Binding this site on CutA, an archaeal divalent-cation tolerance protein, posed a problem of mixed chemistry. Aromatic rings lay among acidic and amide side chains, spread over helices, strands and loops, so a nanobody had to cover greasy surface without leaving polar groups short of partners. Every structure and binding effect here was computed rather than measured, and may be mistaken.

Target sequence: MASILVVTTTLPIEWTTEQIMKLKTKLISQQLAACVQSDKINSTYLWEGEIVSEDEWRLTIKTTKNHQDSLISALVENHPYDVPQIIHRLEETSSEYFNWVKQQVGN

Starting nanobody: QVQLQESGGGLVQPGGSLRLSCTASESLSDRHLLGWYRQISGKERELVARINSVIDSTDYSDSVKGRFTITRDNTKNTVYLQMNSLKRGDTAVYYCNAMGWKFPPIDEIWGQGTQVTVSS

Here is the predicted structure of the unmutated complex.
């Protein structure tokens, strides 16, 4: 078993699929990520005393620990929120998948 | 508090041109979606043109593609809509809009609107 870094963030639902694809492509082409998945989610939270529920895009990003700081910096630079959710964790995977991820981000 | 003020609306003949301006009272650097919407009488407000400055993209509704151009002048805190080859169906109130986000909640500003009337 080997570990990869998984990073998640969210983006406004008002972005088009093309704009989401443009950001995903940027992360891949800069070798910050091996894979970027996107899906639509619903988020519910308290804001100024009220329960708010709204849709967002979620990105799930696969990379290596070595690229953690550079990936997070790129996400902050390209993030439309003042206080973006950017969460990361190490996840175990097969050696084969780890080696593929490592190859994509320029080991 | 940021305020948006539209100008440049008026009466124009079919085939004519108008340039709408939207000037902000403060910098719009924290609002990455800037655009124009319109409301044709009896219909819902619809997107006309919008800039996404984070990913450098511009969206136009199909009905205005090739005829309208949105641009931004950061030094003047102004967004423009150049409207060429105007048609009677372009008659509407045009609204300037700026969107930003704090933590997902949208922080959206609308102007009060400017009337464009295309009539022969």
């Amino acid at each position: 078993m080997a570990s990869i870094l998984v990073v998640t963030t969210t983006l406004p639902i008002e972005w088009t699929t093309e704009q989401i694809m443009k950001l995903k492509t940027k992360l891949i082409s800069q070798q910050l990520a091996a894979c970027v998945q996107s899906d639509k989610i619903n988020s519910t939270y308290l804001w100024e005393g009220e329960i708010v529920s709204e849709d967002e895009w979620r990105l799930t990003i696969k990379t290596t620990k070595n690229h953690q700081d550079s990936l997070i910096s790129a996400l902050v630079e390209n993030h439309p929120y003042d206080v973006p959710q950017i969460i990361h964790r190490l996840e175990e995977t097969s050696s084969e998948y780890f080696n593929w991820v490592k190859q994509q981000v320029g080991n | 508090q940021v305020q948006l003020q539209e100008s440049g609306g008026g009466l124009v003949q079919p085939g004519g041109s108008l340039r709408l301006s939207c000037t902000a009272s403060e910098s719009l650097s924290d609002r990455h979606l800037l655009g124009w919407y319109r409301q044709i009488s009896g219909k819902e407000r619809e997107l006309v043109a919008r800039i996404n400055s984070v990913i450098d993209s511009t969206d136009y509704s199909d009905s205005v593609k090739g005829r309208f151009t949105i641009t931004r002048d950061n030094t003047k805190n102004t967004v423009y809509l150049q409207m060429n080859s105007l048609k009677r169906g372009d008659t509407a109130v045009y609204y300037c809009n700026a969107m930003g986000w704090k933590f997902p909640p949208i922080d959206e500003i609308w102007g009060q609107g400017t009337q464009v009337t295309v009539s022969s």

Numbering is sequential along each chain, with no antibody scheme. At the start, the binder's CDR1 and CDR2 gathered around target Trp15 and the helix bearing Gln19 and Lys22, while CDR3 reached target Tyr45, Trp47 and the loop around Asp82. Each variant was built on and compared with the best design so far, called the reference.

Given Val54 to Ile, Pro104 to Ser and Pro105 to Asn, the binder was predicted to bind better. In CDR2, the longer Ile54 kept valine's contacts with target Trp15 and Asn78 and also reached Pro80. The CDR3 prolines had only packed against the target, whereas Ser104 hydrogen-bonded to Tyr45 and Asn105 to Tyr45 and Trp47. Those rings carry polar groups, which may have suited the new side chains, though no substitution could be credited alone. All three were carried forward.

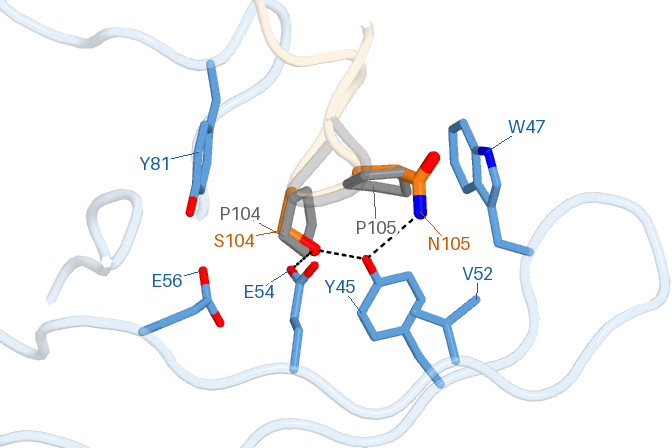
Binder Pro104 to Ser and Pro105 to Asn near target Tyr45, Trp47 and Tyr81, with old side chains gray, new ones orange and target residues blue. The close-ups each come from a single predicted structure, whose polar contacts are dashed; the description keeps to bonds found in a majority of the models.

According to the model, Phe103 to Asn in CDR3 decreased binding sharply, leaving no reliable pose. The phenyl ring had rested against target Trp47 and Val83 while its backbone bonded to Asp82. A small polar amide probably could not cover that hydrophobic patch, and Phe103 stayed.

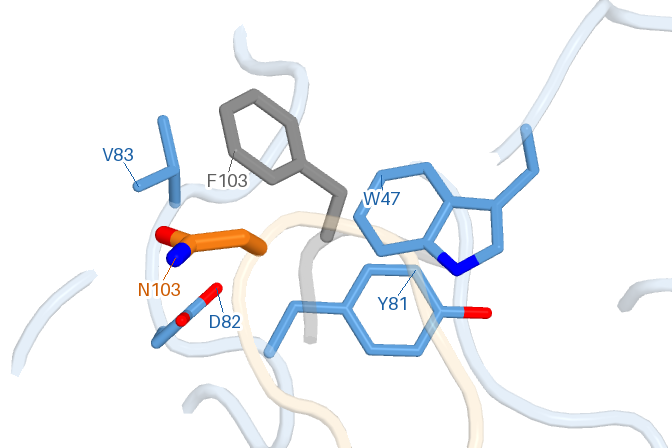
Binder Phe103 to Asn, overlaid on the reference pose, with target Trp47, Asp82 and Val83.

With Asn52 to Gln, Ile55 to Val and Asp56 to Gly in CDR2, predicted affinity fell steeply. Asn52 had hydrogen-bonded to target Gln19, Ile55 had lain against Trp15, Gln19 and Lys22, and the backbones of binder residues 55 and 56 had bonded to Lys22. A longer amide, less hydrophobic bulk or a looser backbone could each have hurt, but the variant had no dependable placement to inspect.

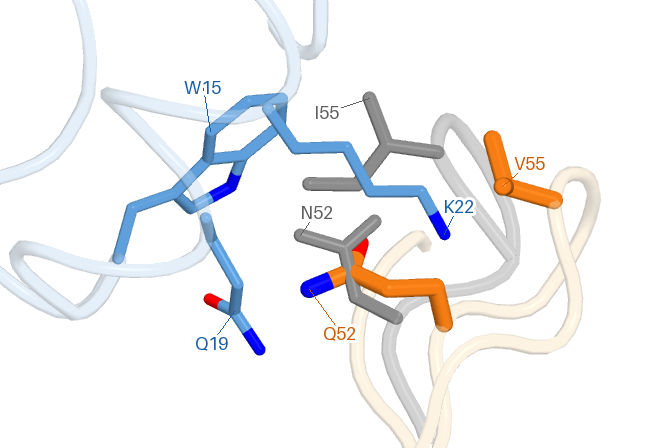
Binder Asn52 to Gln and Ile55 to Val, overlaid on the reference pose, with target Trp15, Gln19 and Lys22.

A binder carrying Ser57 to Pro and Asn105 to Met was expected to bind better. Ser57 in CDR2 had touched target Gln19; proline added contact with Glu18 and a backbone hydrogen bond to Gln19. Met105 gave up asparagine's hydrogen bonds but lay across target Tyr45, Trp47 and Val52, a good setting for a flexible nonpolar chain. Either change may have outweighed the bonds lost from binder Asp56 to target Lys22 and from Asp59 to Gln19. This became the reference.

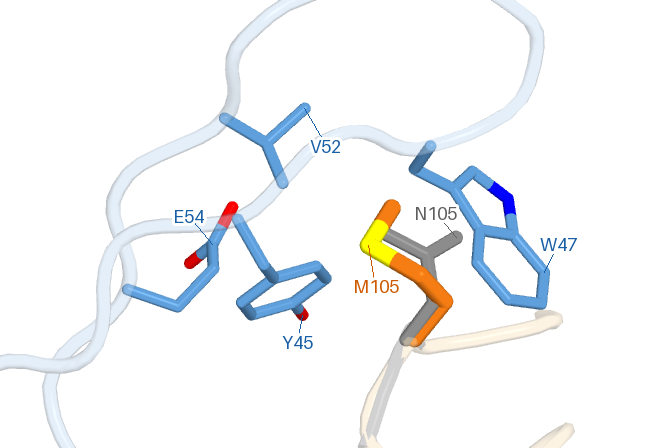
Binder Asn105 to Met beside target Tyr45, Trp47 and Val52.

In the model, Asp56 to Phe greatly weakened binding. The aspartate had only grazed target Glu18, Gln19 and Lys22, and phenylalanine merely brushed the latter two. The contacts did not explain so large a loss, and Asp56 was retained.

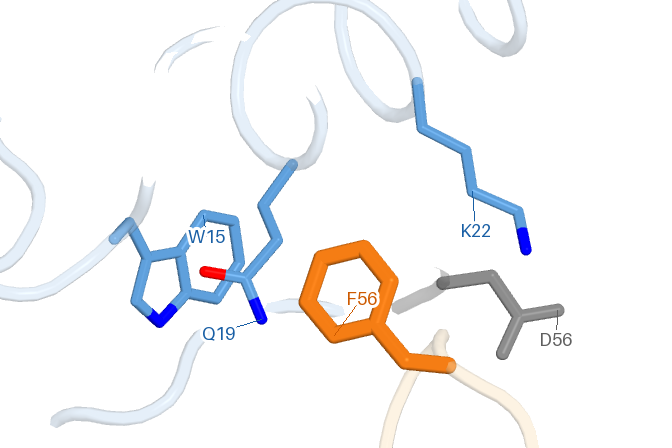
Binder Asp56 to Phe near target Gln19 and Lys22.

When Asp59 to Glu went into CDR2, predicted affinity roughly held. Both acids leaned against target Thr16, so the extra methylene apparently found nothing new to do. The reference kept Asp59.

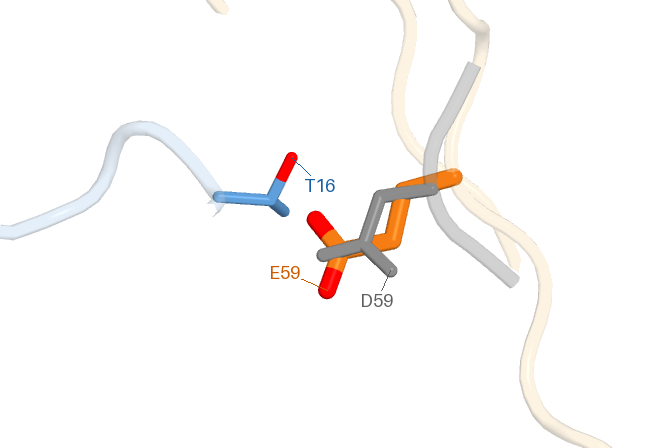
Binder Asp59 to Glu beside target Thr16.

Given Leu33 to Glu, Asn52 to Gly and Asp56 to Ser, the binder was predicted to bind far worse. Glu33 in CDR1 replaced leucine's faint contacts with a hydrogen bond to target Trp15, and Ser56 remained peripheral. Gly52, however, lost asparagine's hold on Trp15 and Gln19, and binder Ile54 came away from Trp15 and Pro80. Removing the amide was a plausible cause, as was placing an acid near target Glu14.

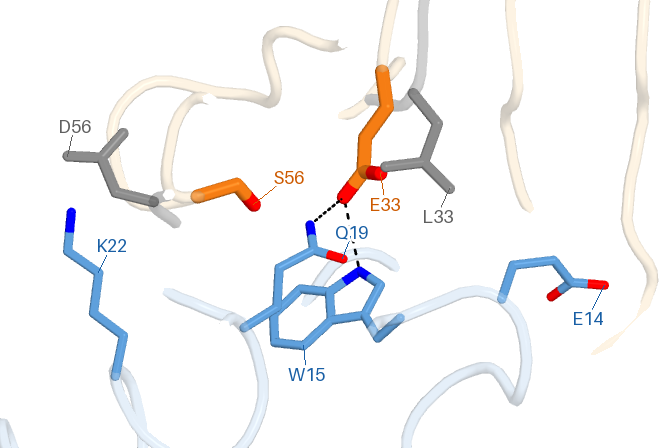
Binder Leu33 to Glu and Asp56 to Ser with target Glu14, Trp15, Gln19 and Lys22.

The calculation had His32 to Thr, Ile54 to Val and Met105 to Pro reducing binding severely, with no convincing complex. His32 in CDR1 and Ile54 had both touched target Pro80, and Met105 had spanned Tyr45, Trp47 and Val52. All three replacements offered less reach. Since Val54 and Pro105 had both been present in the starting design, neither seemed forbidden in itself.

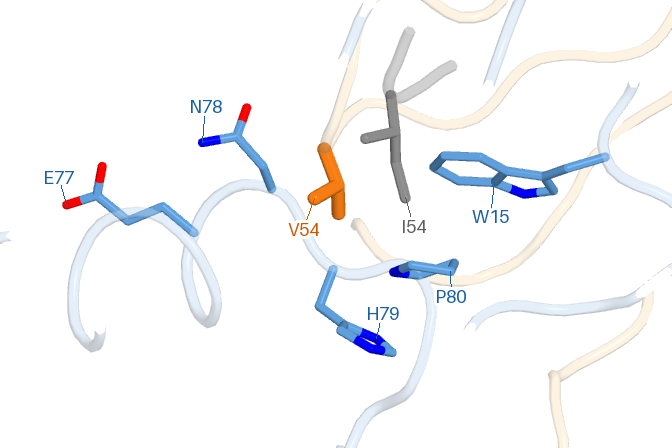
Binder Ile54 to Val near target Trp15, Asn78 and Pro80.

With Asn52 to Tyr, Trp101 to Asn and Met105 to Tyr, computed affinity dropped heavily. Trp101 in CDR3 had covered target Pro12, Glu14 and Tyr81, more surface than asparagine could likely match. The tyrosines put rigid rings where an amide had met target Gln19 and a flexible chain had met Trp47. No trustworthy pose emerged to show which mattered most.

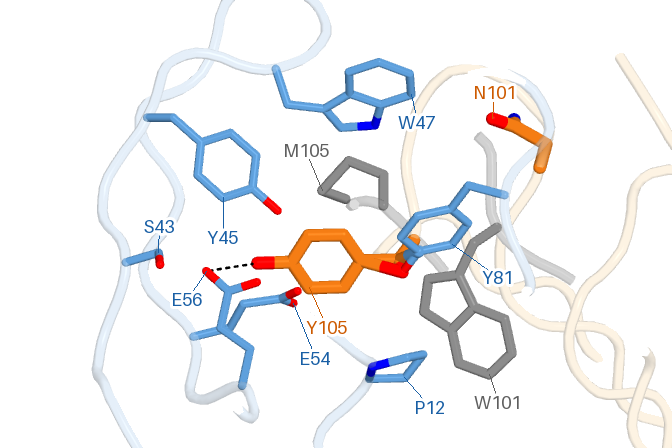
Binder Met105 to Tyr and Trp101 to Asn with target Pro12, Tyr45, Trp47 and Tyr81.

Given only Asn52 to Leu, the binder was expected to bind much worse. Leucine is close to asparagine in size and still touched target Trp15, but it lost both the packing and the hydrogen bond with Gln19. Binder Ile54 also left Trp15, and new contacts from Arg31 to the target around Pro80 did not compensate. This suggested that position 52 needed its polar tip as well as its shape.

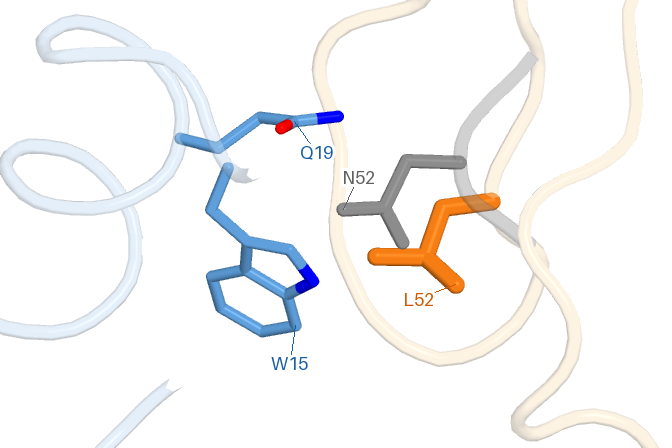
Binder Asn52 to Leu beside target Trp15 and Gln19.

According to the model, His32 to Asn increased binding. In the reference, histidine had touched only target Pro80. Asparagine kept that contact, settled against Trp15 and hydrogen-bonded to it, while binder Ile54 gained contact with His79. The compact amide probably met the indole more comfortably than the ring had. Asn32 joined the reference.

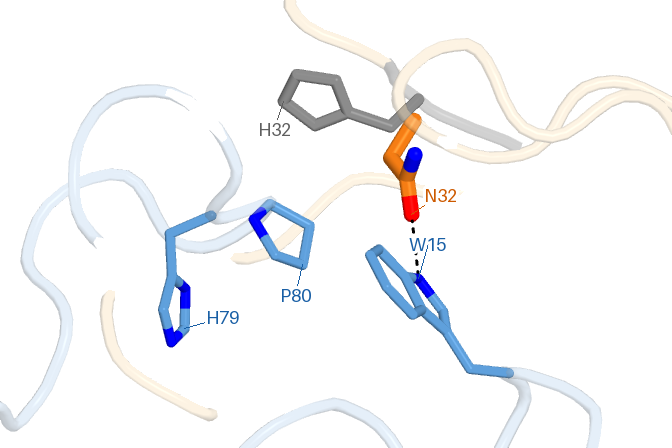
Binder His32 to Asn with target Trp15, His79 and Pro80.

When Pro57 to Ser and Met105 to Lys went in, predicted affinity fell. Lys105 formed a salt bridge with target Glu54 and stayed against Trp47 and Val52, but lost Tyr45. Ser57 gave up proline's contacts with Glu18 and Gln19 for glancing ones. Other CDR2 hydrogen bonds to target Lys22 and Gln19 returned, yet binder Asn32 let go of Trp15. The new polar contacts apparently did not repay these losses, and the reference stood.

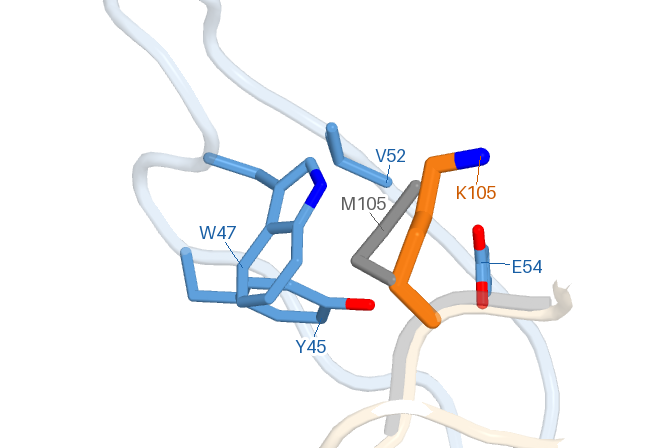
Binder Met105 to Lys among target Tyr45, Trp47, Val52 and Glu54.

A binder with Asn32 to Asp, Asn52 to Asp and Phe103 to Tyr was predicted to bind far worse and could not be placed reliably. The asparagines had hydrogen-bonded to target Trp15 and Gln19, respectively. Aspartates preserved their shape but brought negative charge toward an already acidic surface, while tyrosine added a hydroxyl to the ring that had met Trp47 and Val83. Any of these could have contributed.

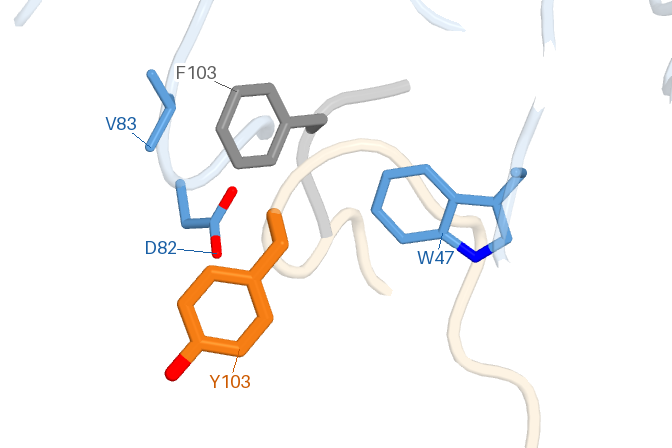
Binder Phe103 to Tyr, overlaid on the reference pose, with target Trp47, Asp82 and Val83.

In the model, Asn52 to Arg, Lys102 to Asn and Phe103 to Tyr cut binding drastically, again without a credible pose. Lys102 in CDR3 had only skimmed target Trp47 and Asp82, while arginine may have been too long for the space beside Trp15 and Gln19. Tyr103 had appeared only alongside changes to Asn52, so its own effect remained unknown.

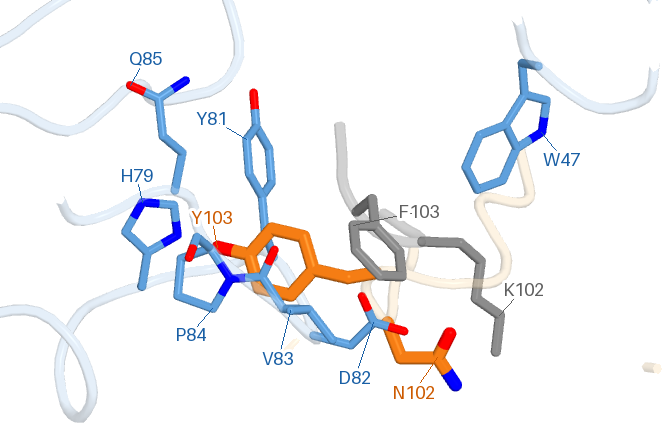
Binder Phe103 to Tyr and Lys102 to Asn, overlaid on the reference pose, with target Trp47, Asp82 and Val83.

With Asn52 to Tyr alone, expected affinity fell a long way. The ring still touched target Trp15 and Gln19 but made no hydrogen bond to Gln19. Binder Asn32 slipped off Trp15, Leu33 lost target Glu14, and Asp59 came near the like-charged Glu18. The bulkier residue seemed to disturb its neighbours as well as sacrificing the bond.

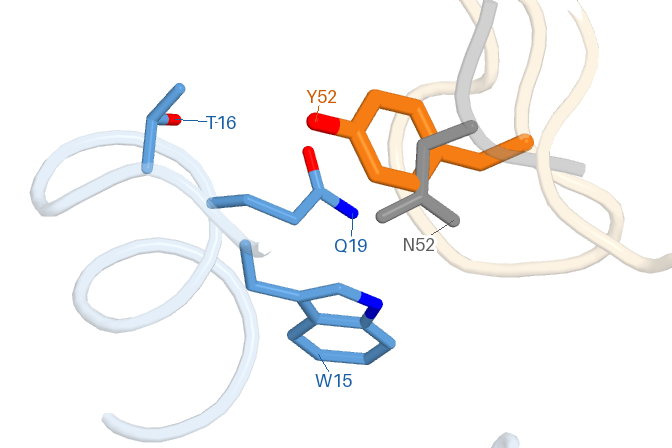
Binder Asn52 to Tyr with target Trp15, Thr16 and Gln19.

Given Ile54 to Val and Trp101 to Gly, the binder was predicted to bind much worse. Valine lost only target His79. Glycine lost the indole's coverage of Pro12, Glu14 and Tyr81 and the backbone pairing with Asp82. Hydrogen bonds from binder Phe103 to Asp82 and from Ser104 to Tyr45 also disappeared. That pattern pointed to Trp101 as a support for CDR3, although it was not tested alone.

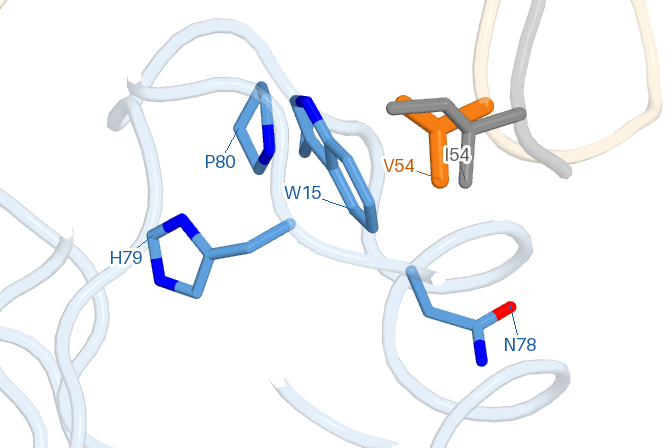
Binder Ile54 to Val with target Trp15, Asn78, His79 and Pro80.

According to the model, Arg50 to Lys, Ile55 to Phe and Pro57 to Ser decreased binding greatly. Arg50 in CDR2 had hydrogen-bonded to the backbone of target Glu14, but neither Lys50 nor Ser57 kept a steady contact. Phe55 stayed against Trp15, Gln19 and Lys22 while losing Leu23, and binder Asn32 again left Trp15. The loss may have been shared along the loop.

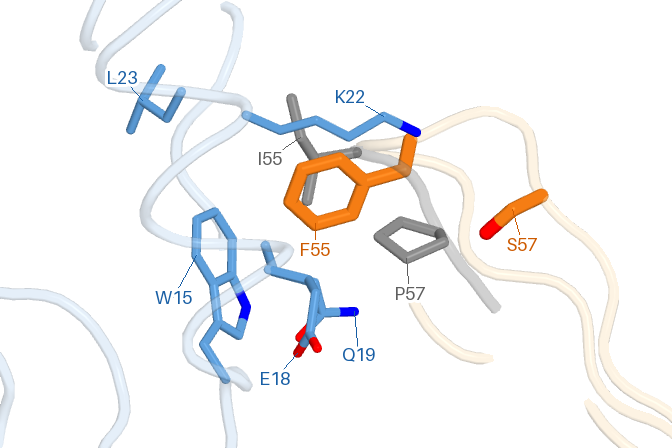
Binder Ile55 to Phe and Pro57 to Ser with target Trp15, Glu18, Gln19, Lys22 and Leu23.

The best design overall carried His32 to Asn, Val54 to Ile, Ser57 to Pro, Pro104 to Ser and Pro105 to Met. It was predicted to bind far better than the start, with a confidently modelled interface.

Final nanobody: QVQLQESGGGLVQPGGSLRLSCTASESLSDRNLLGWYRQISGKERELVARINSIIDPTDYSDSVKGRFTITRDNTKNTVYLQMNSLKRGDTAVYYCNAMGWKFSMIDEIWGQGTQVTVSS

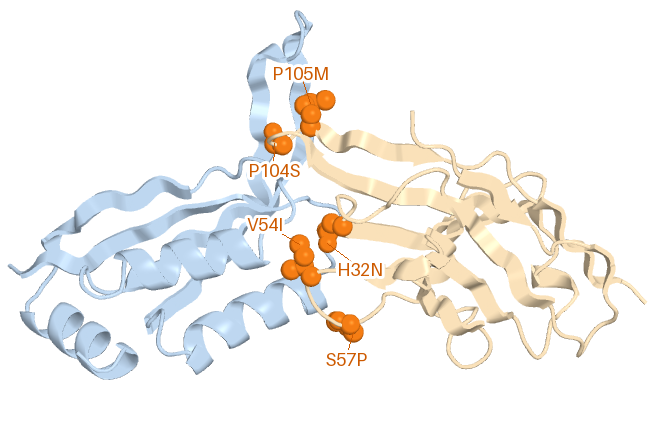
The whole final complex, with the target pale blue, the binder pale orange and side chains that differ from the start as orange spheres.

Around target Trp15 and Gln19, the predictions favored small neutral amides at binder positions 32 and 52, flanked by isoleucines at 54 and 55, with Arg50 reaching the backbone of target Glu14 and Pro57 against the helix. In CDR3 they favored Trp101 over target Pro12 and Tyr81, Phe103 against Trp47 and Val83, backbone bonds to Asp82, a small hydroxyl at 104 for Tyr45, and flexible, nonpolar Met105 across Tyr45, Trp47 and Val52.

Single substitutions gave the firmest support to Asn32, Asn52 and Phe103, while the other preferences rested on combined changes and contacts. Position 59 tolerated either acid. The predictions argued against replacing Asn52, shrinking the CDR3 aromatics, putting phenylalanine at 56, or accepting a new salt bridge at the cost of established packing.